The target is a type II toxin-antitoxin system toxin of the MqsR family, from Xanthomonadales, and the sequence used may be a single domain of it. The binder is a helical miniprotein of 77 residues.

Target sequence: MVTQPPERKADADYSLTRVHELANRESVHYAGTRVQVDVANLGYGLEEICACLSSLRPTDFSHAERYTPRGPWHDVYKLAWGLPGRAPDDLYVKFRMDDDVLVIELCSFHQHR

Starting binder: RRLSAEERLFARRFSDRLSEQILQLFPRAGRRIDYDSPLYRRFEEFFDSIERHRGDPEAVRAIAPRYSEIFRRALAA

Co-folded model of the target and the binder:
Amino acid sequence: MVTQPPERKADADYSLTRVHELANRESVHYAGTRVQVDVANLGYGLEEICACLSSLRPTDFSHAERYTPRGPWHDVYKLAWGLPGRAPDDLYVKFRMDDDVLVIELCSFHQHR
Amino acid sequence: RRLSAEERLFARRFSDRLSEQILQLFPRAGRRIDYDSPLYRRFEEFFDSIERHRGDPEAVRAIAPRYSEIFRRALAA
């Protein structure tokens, strides 16, 4: 029941320094079934997700969005990334962090057609 | 009862690794899971069951073998 487009902003809500720290410790959680299946269908698992998140740069940032006025911001990155010896995937990556900033909640990780 | 931040992190990692082990059966066999398939709905059930019990590793551990078997049978078909 979505009746409004998400609110957007041009600045990342989460520090990439913190994103890299959490990804390097594998402190990443799938926020739902859709994203976990998307990752598996790409042939990736948590190790690949963490490597990708550890590689994010400010120039990969697209926008932040939230779905309710008091809801959490989600940062969106778009990048070409892949394992060595394989053509990179054009990825759409969306995540948020929990209130304690202890884990990255991965919300989207799929081909960005 | 209330879990510490560290206990919540451990439970999340444990659940994700179990579901990843089950899902990896398909790409290892060169198969994919379609969003409109009955198998996707089975995975949704599994994910919901894990999330409902993620504060209880023994409950999660008891659930995983059932779903692993369902997915192995789906892969064999």

The site on the target spans a strand (Val28 to Tyr30), the following helix (Thr33 to Asn41), the stretch from Gly43 to Leu46, and a patch around Val101 and Val103. The binder meets it with its first two helices and the loop between them. All structures and outcomes here are computed, not measured. Each design is built on the best one so far, called the reference, and compared with it. Mutations are always in the binder.

The first design combines Arg13Tyr and Leu23Asn in helix 1. Arg13 hydrogen-bonds to the target backbone at Arg25 and Glu26, and Leu23 rests against the target's Gln36, Val37 and Ala40. Predicted binding is far weaker than in the reference, and the binder cannot be reliably placed. A polar amide probably suits that largely nonpolar patch badly, though either mutation could be responsible.

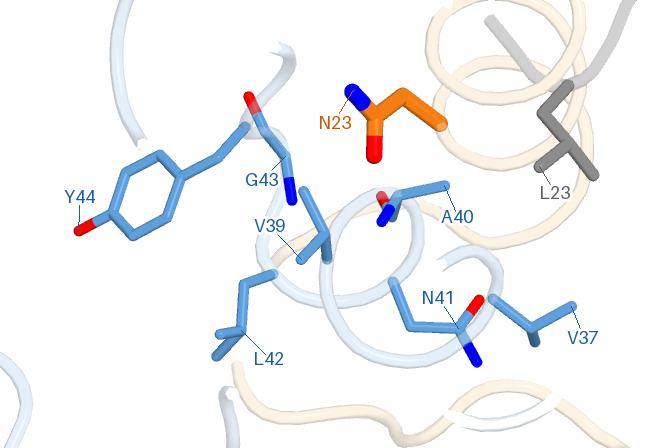
Leu23Asn laid onto the reference pose near target Val37, Ala40 and Asn41, with the old side chain gray, the new one orange and target residues blue. These views use one predicted model apiece and draw its polar contacts as dashes; the text follows the consensus of the predictions, so the two can differ.

Tyr35Arg changes a loop residue that lies against target Arg34 and hydrogen-bonds to target Asp38. It produces weaker predicted binding, with no dependable model of the complex. A positive charge beside Arg34 is a plausible cause.

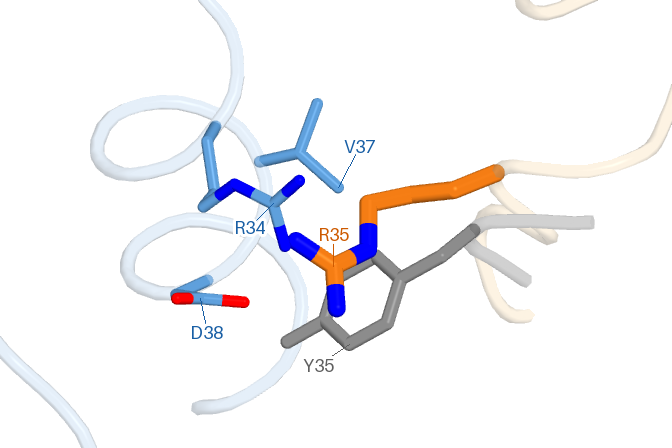
Tyr35Arg with target Arg34, Val37 and Asp38.

Leu9Tyr, Arg12Leu and Asp16Leu come together. Leu9 touches target Val103, Arg12 lies against His29 and forms salt bridges with Asp98 and Glu105, and Asp16 hydrogen-bonds to His29 and the Tyr30 backbone. Predicted affinity is about level, and the reference stays. Tyr9 bonds to the target's Arg25 backbone, Leu12 covers His29 and Val103, and Leu16 covers His29 and Tyr30. Nonpolar contact may be making up for the lost polar interactions.

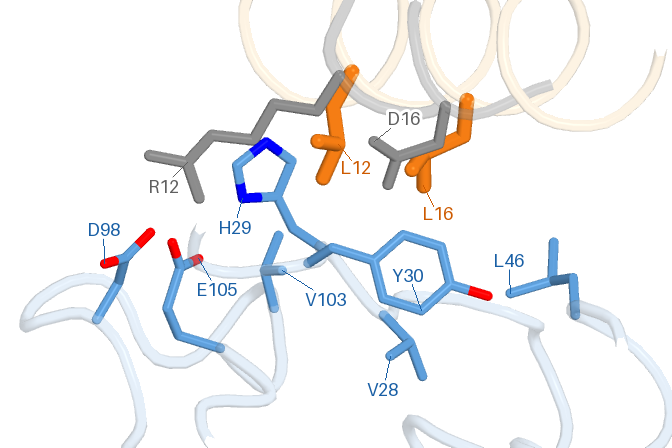
Asp16Leu and Arg12Leu with target His29, Tyr30, Asp98, Val103 and Glu105.

The next design carries Arg13Ser, Pro27Val and Phe43Arg. Arg13 bonds to the target backbone, Pro27 only grazes target Ala40 and Gly43, and Phe43, in helix 2, sits against target Thr33, Gln36 and Val37. The modelled association is far weaker, and no trustworthy pose emerges. Putting a charge where a ring covered Val37 is a likely cost, but the mutations cannot be separated.

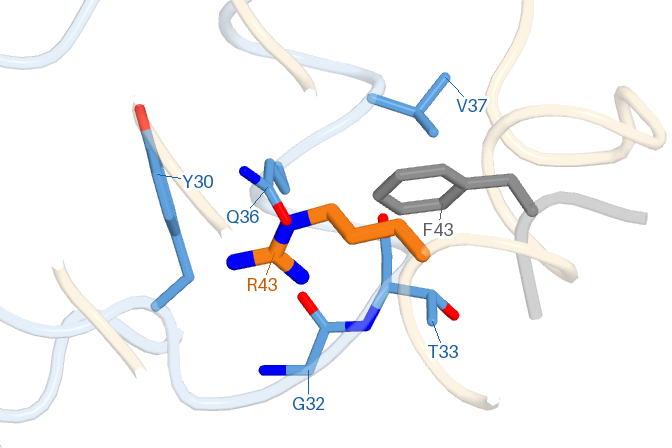
Phe43Arg laid onto the reference pose, with target Thr33, Gln36 and Val37.

Phe47Trp enlarges a helix 2 ring that contacts target Gly32 and Thr33. The result is essentially unaltered predicted binding, and the mutation is not kept. Tryptophan touches the same residues, while binder Phe43 loses contact with target Gln36. The larger ring appears to fit without adding anything here.

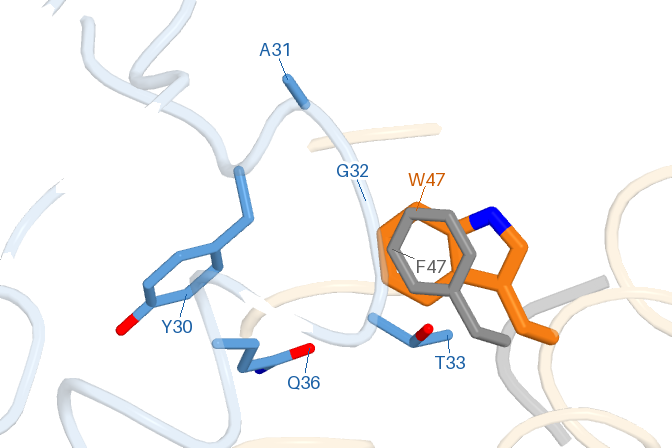
Phe47Trp with target Gly32, Thr33 and Gln36.

Leu23Arg, Tyr40Gly and Phe47His alter residues facing the target helix. Leu23 covers Gln36, Val37 and Ala40, Tyr40 lies over Arg34 and Val37 and bonds to Thr33 and the Arg34 backbone, and Phe47 meets Gly32 and Thr33. Predicted affinity shows a large loss, and the binder's position becomes uncertain. Together the mutations remove much of the nonpolar surface facing that helix, which probably explains it.

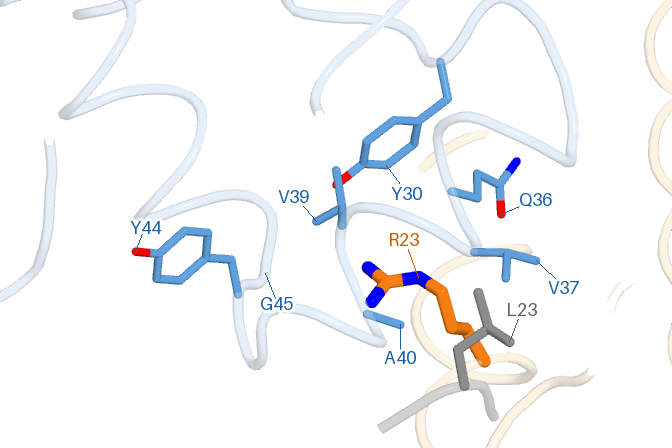
Leu23Arg with target Gln36, Val37 and Ala40.

Asp16Gln is paired with Tyr35Pro. Asp16 bonds to target His29 and the Tyr30 backbone, and Tyr35 contacts target Arg34 and Asp38. Binding is predicted to be stronger, and this design becomes the reference. Gln16 hydrogen-bonds to the backbone of both Val28 and Tyr30, as an amide that donates and accepts bonds can do along a strand edge. Pro35 touches only Arg34 and may stiffen the loop. Binder Tyr40 and Phe43 give up some contacts, and neither mutation can be credited alone.

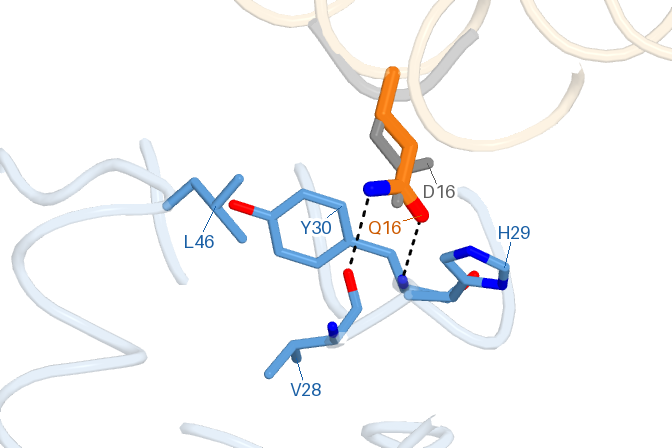
Asp16Gln with target Val28, His29 and Tyr30.

Ser68Ala changes a helix 3 residue with no lasting target contact. It gives weaker predicted binding and is dropped. Ala68 also stays clear of the target, and the only change is a contact gained between binder Phe43 and target Val37, so the contacts do not explain the loss.

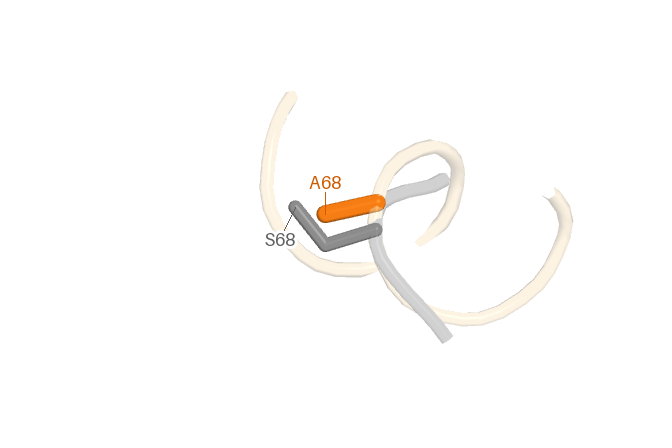
Ser68Ala, with no target residue close enough to be drawn.

Tyr40Arg replaces the ring that lies across target Thr33, Arg34 and Val37 and bonds to the Arg34 backbone. Predicted affinity falls. Arg40 brings its positive charge close to target Arg34, and binder Pro35 loses its contact with that residue. Losing the ring's packing is a likely cause, with repulsion adding to it.

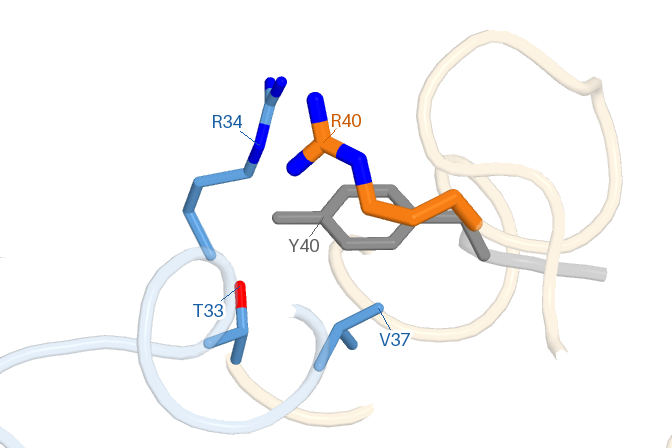
Tyr40Arg with target Thr33, Arg34 and Val37.

Arg12Val and Pro35Glu are made together. Arg12 touches target His29 and pairs with Glu105, and Pro35 rests on target Arg34. The computed interaction is far weaker than in the reference, with no reliable pose. Glutamate might have paired with Arg34, but it also lies near target Asp38 and removes proline's restraint on the loop. This design alone cannot say which mutation does the harm.

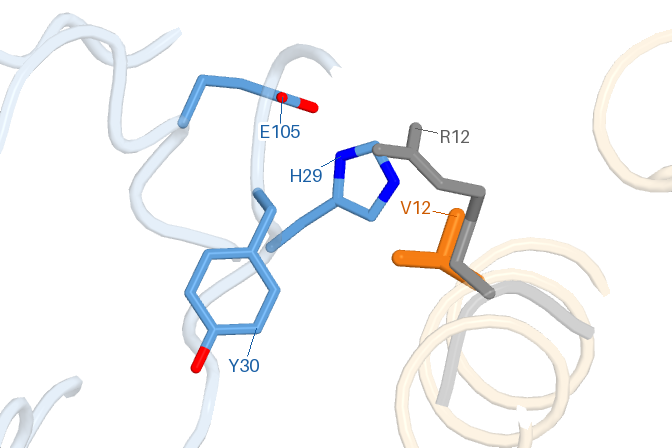
Arg12Val with target His29, Tyr30 and Glu105.

Arg13His and Gln16Thr both face the target's strand region. Arg13 now bonds to Ser27 and the Arg25 backbone, and Gln16 to the backbone of Val28 and Tyr30. They produce weaker predicted binding. His13 bonds to the Glu26 backbone instead, and Thr16 merely touches Tyr30. Threonine is probably too short to replace glutamine's bonds or its cover of His29, although His13 may share the cost.

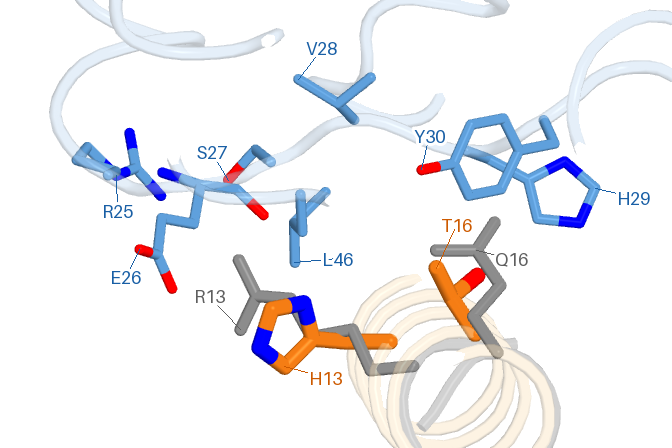
Gln16Thr and Arg13His with target Arg25 through Tyr30.

Another design joins Gln16Met, Glu20Pro and Arg32Tyr. Gln16 bonds to the strand edge, Glu20 contacts target Gly45 and Leu46 and bonds to the Leu46 backbone, and Arg32 leans on target Asn41. Predicted affinity drops sharply, and the complex cannot be modelled with confidence. Proline within helix 1 is a natural suspect, since it distorts helices and cannot make glutamate's hydrogen bond, but it is not tested alone.

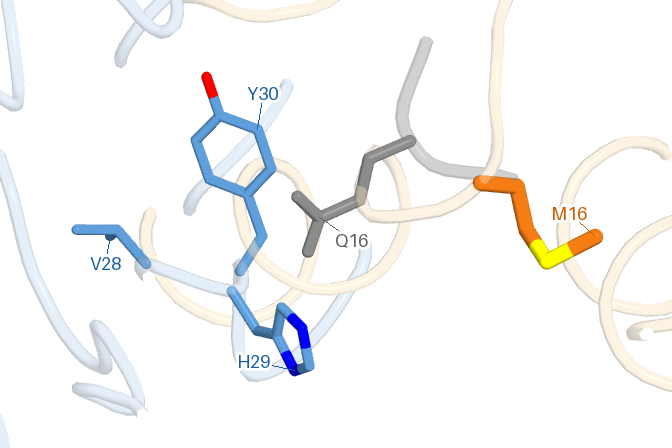
Gln16Met laid onto the reference pose, with target Val28, His29 and Tyr30.

Arg32Tyr is next combined with Tyr40Gln. Arg32 contacts target Asn41, and Tyr40 spans target Thr33, Arg34 and Val37. Binding is predicted to be far weaker, again without a settled pose. Glutamine is uncharged, so the result fits a need for the ring at position 40, though Tyr32 may also be harmful.

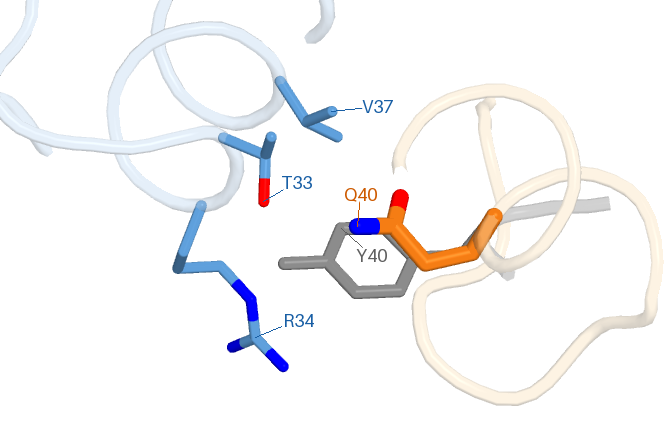
Tyr40Gln with target Thr33, Arg34 and Val37.

Ala5Ile, Leu9Asn and Phe47Trp are introduced together. Ala5 has no regular target contact, Leu9 touches target His29 and Val103, and Phe47 now only brushes target Thr33 and Gln36. The outcome is tighter predicted binding, and this design becomes the reference. Ile5 just reaches target Asp100 and Leu102, and Asn9 touches its neighbours more lightly than leucine did. Trp47 settles against Thr33 and Gln36, while binder Tyr40 regains its bond to Thr33 and Phe43 its contacts with Thr33 and Gln36. A better-seated helix 2 may explain the gain, but Trp47 alone was neutral earlier, so the credit stays with the combination.

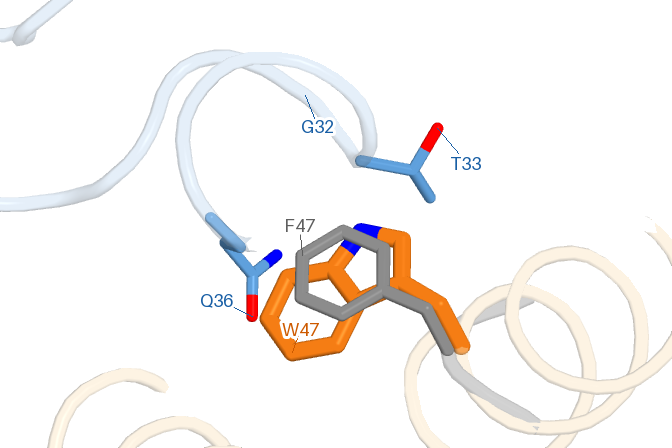
Phe47Trp with target Gly32, Thr33 and Gln36.

Arg12Val is then made by itself. Here Arg12 lies against target His29, hydrogen-bonds to it and to the Tyr30 backbone, and forms a salt bridge with Glu105. Predicted affinity rises, and this design becomes the reference. Val12 keeps only the contact with His29. The polar interactions may have been worth less than the cost of immobilizing and desolvating a long, charged side chain. This casts suspicion on Pro35Glu in the earlier pairing, although the surrounding sequence has since changed.

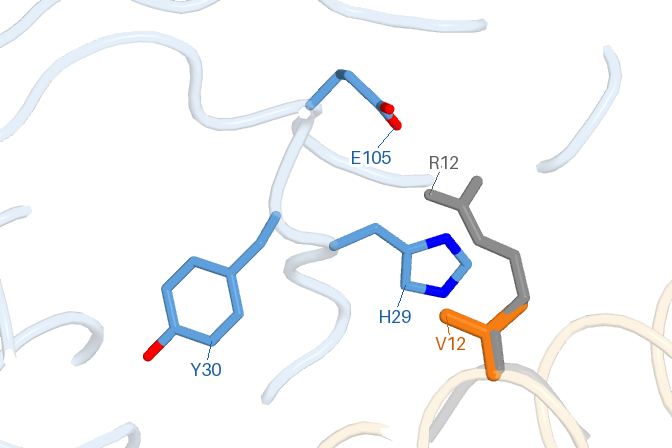
Arg12Val with target His29, Tyr30 and Glu105.

Arg32Pro comes with Leu39Ala. Arg32 rests against target Asn41, while Leu39, in helix 2, makes no consistent target contact. The predicted interaction is far weaker than in the reference. Pro32 hardly reaches Asn41 and the binder shifts, gaining contacts near the start of helix 1 but losing those of Gln16 with target Val28, Leu23 with Val37, and Gln24 with Tyr44. A reshaped loop or weakened packing within the binder could each cause this.

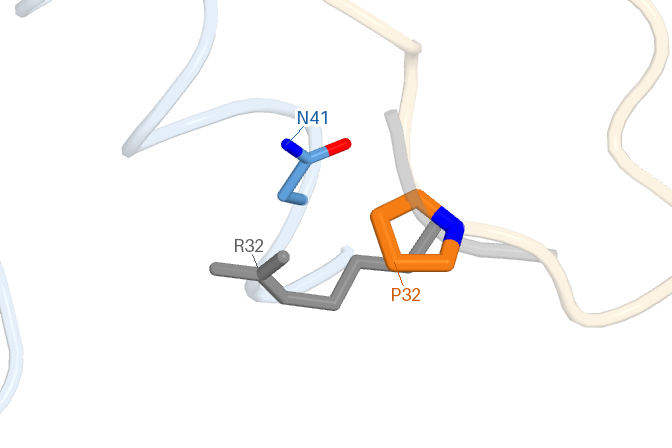
Arg32Pro with target Asn41.

The best design overall is the one made by Arg12Val alone, which carries Ala5Ile, Leu9Asn, Arg12Val, Asp16Gln, Tyr35Pro and Phe47Trp relative to the start. It is predicted to bind far better than the starting binder, with a confidently modelled interface.

Final binder: RRLSIEERNFAVRFSQRLSEQILQLFPRAGRRIDPDSPLYRRFEEFWDSIERHRGDPEAVRAIAPRYSEIFRRALAA

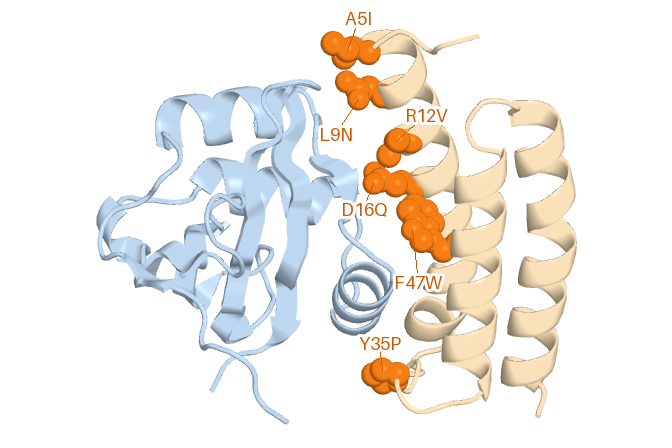
The whole final complex, with the target pale blue, the binder pale orange and the side chains that differ from the start as orange spheres.

Against this target, the predictions favor nonpolar and aromatic cover of the helix from Thr33 to Ala40, supplied by binder Leu23, Ile33, Tyr40, Phe43 and a large ring at 47. Along the target strand, they favor glutamine at 16, bonding to the Val28 and Tyr30 backbone, and a compact nonpolar residue at 12 against His29, with no need for a salt bridge to Glu105. Binder Glu20 and Gln24 add backbone hydrogen bonds at target Leu46 and Tyr44, and Ile5 and Asn9 reach target Val101. In the loop, the best design has proline at 35 beside target Arg34 and keeps Arg32 against Asn41.

The predictions disfavor arginine at 35 or 40, near target Arg34, and even the distant Ser68Ala. On less direct evidence, from combined mutations, they also disfavor glutamate at 35, polar or charged residues at 23 and 43, proline at 20, and replacing Arg13 or Arg32.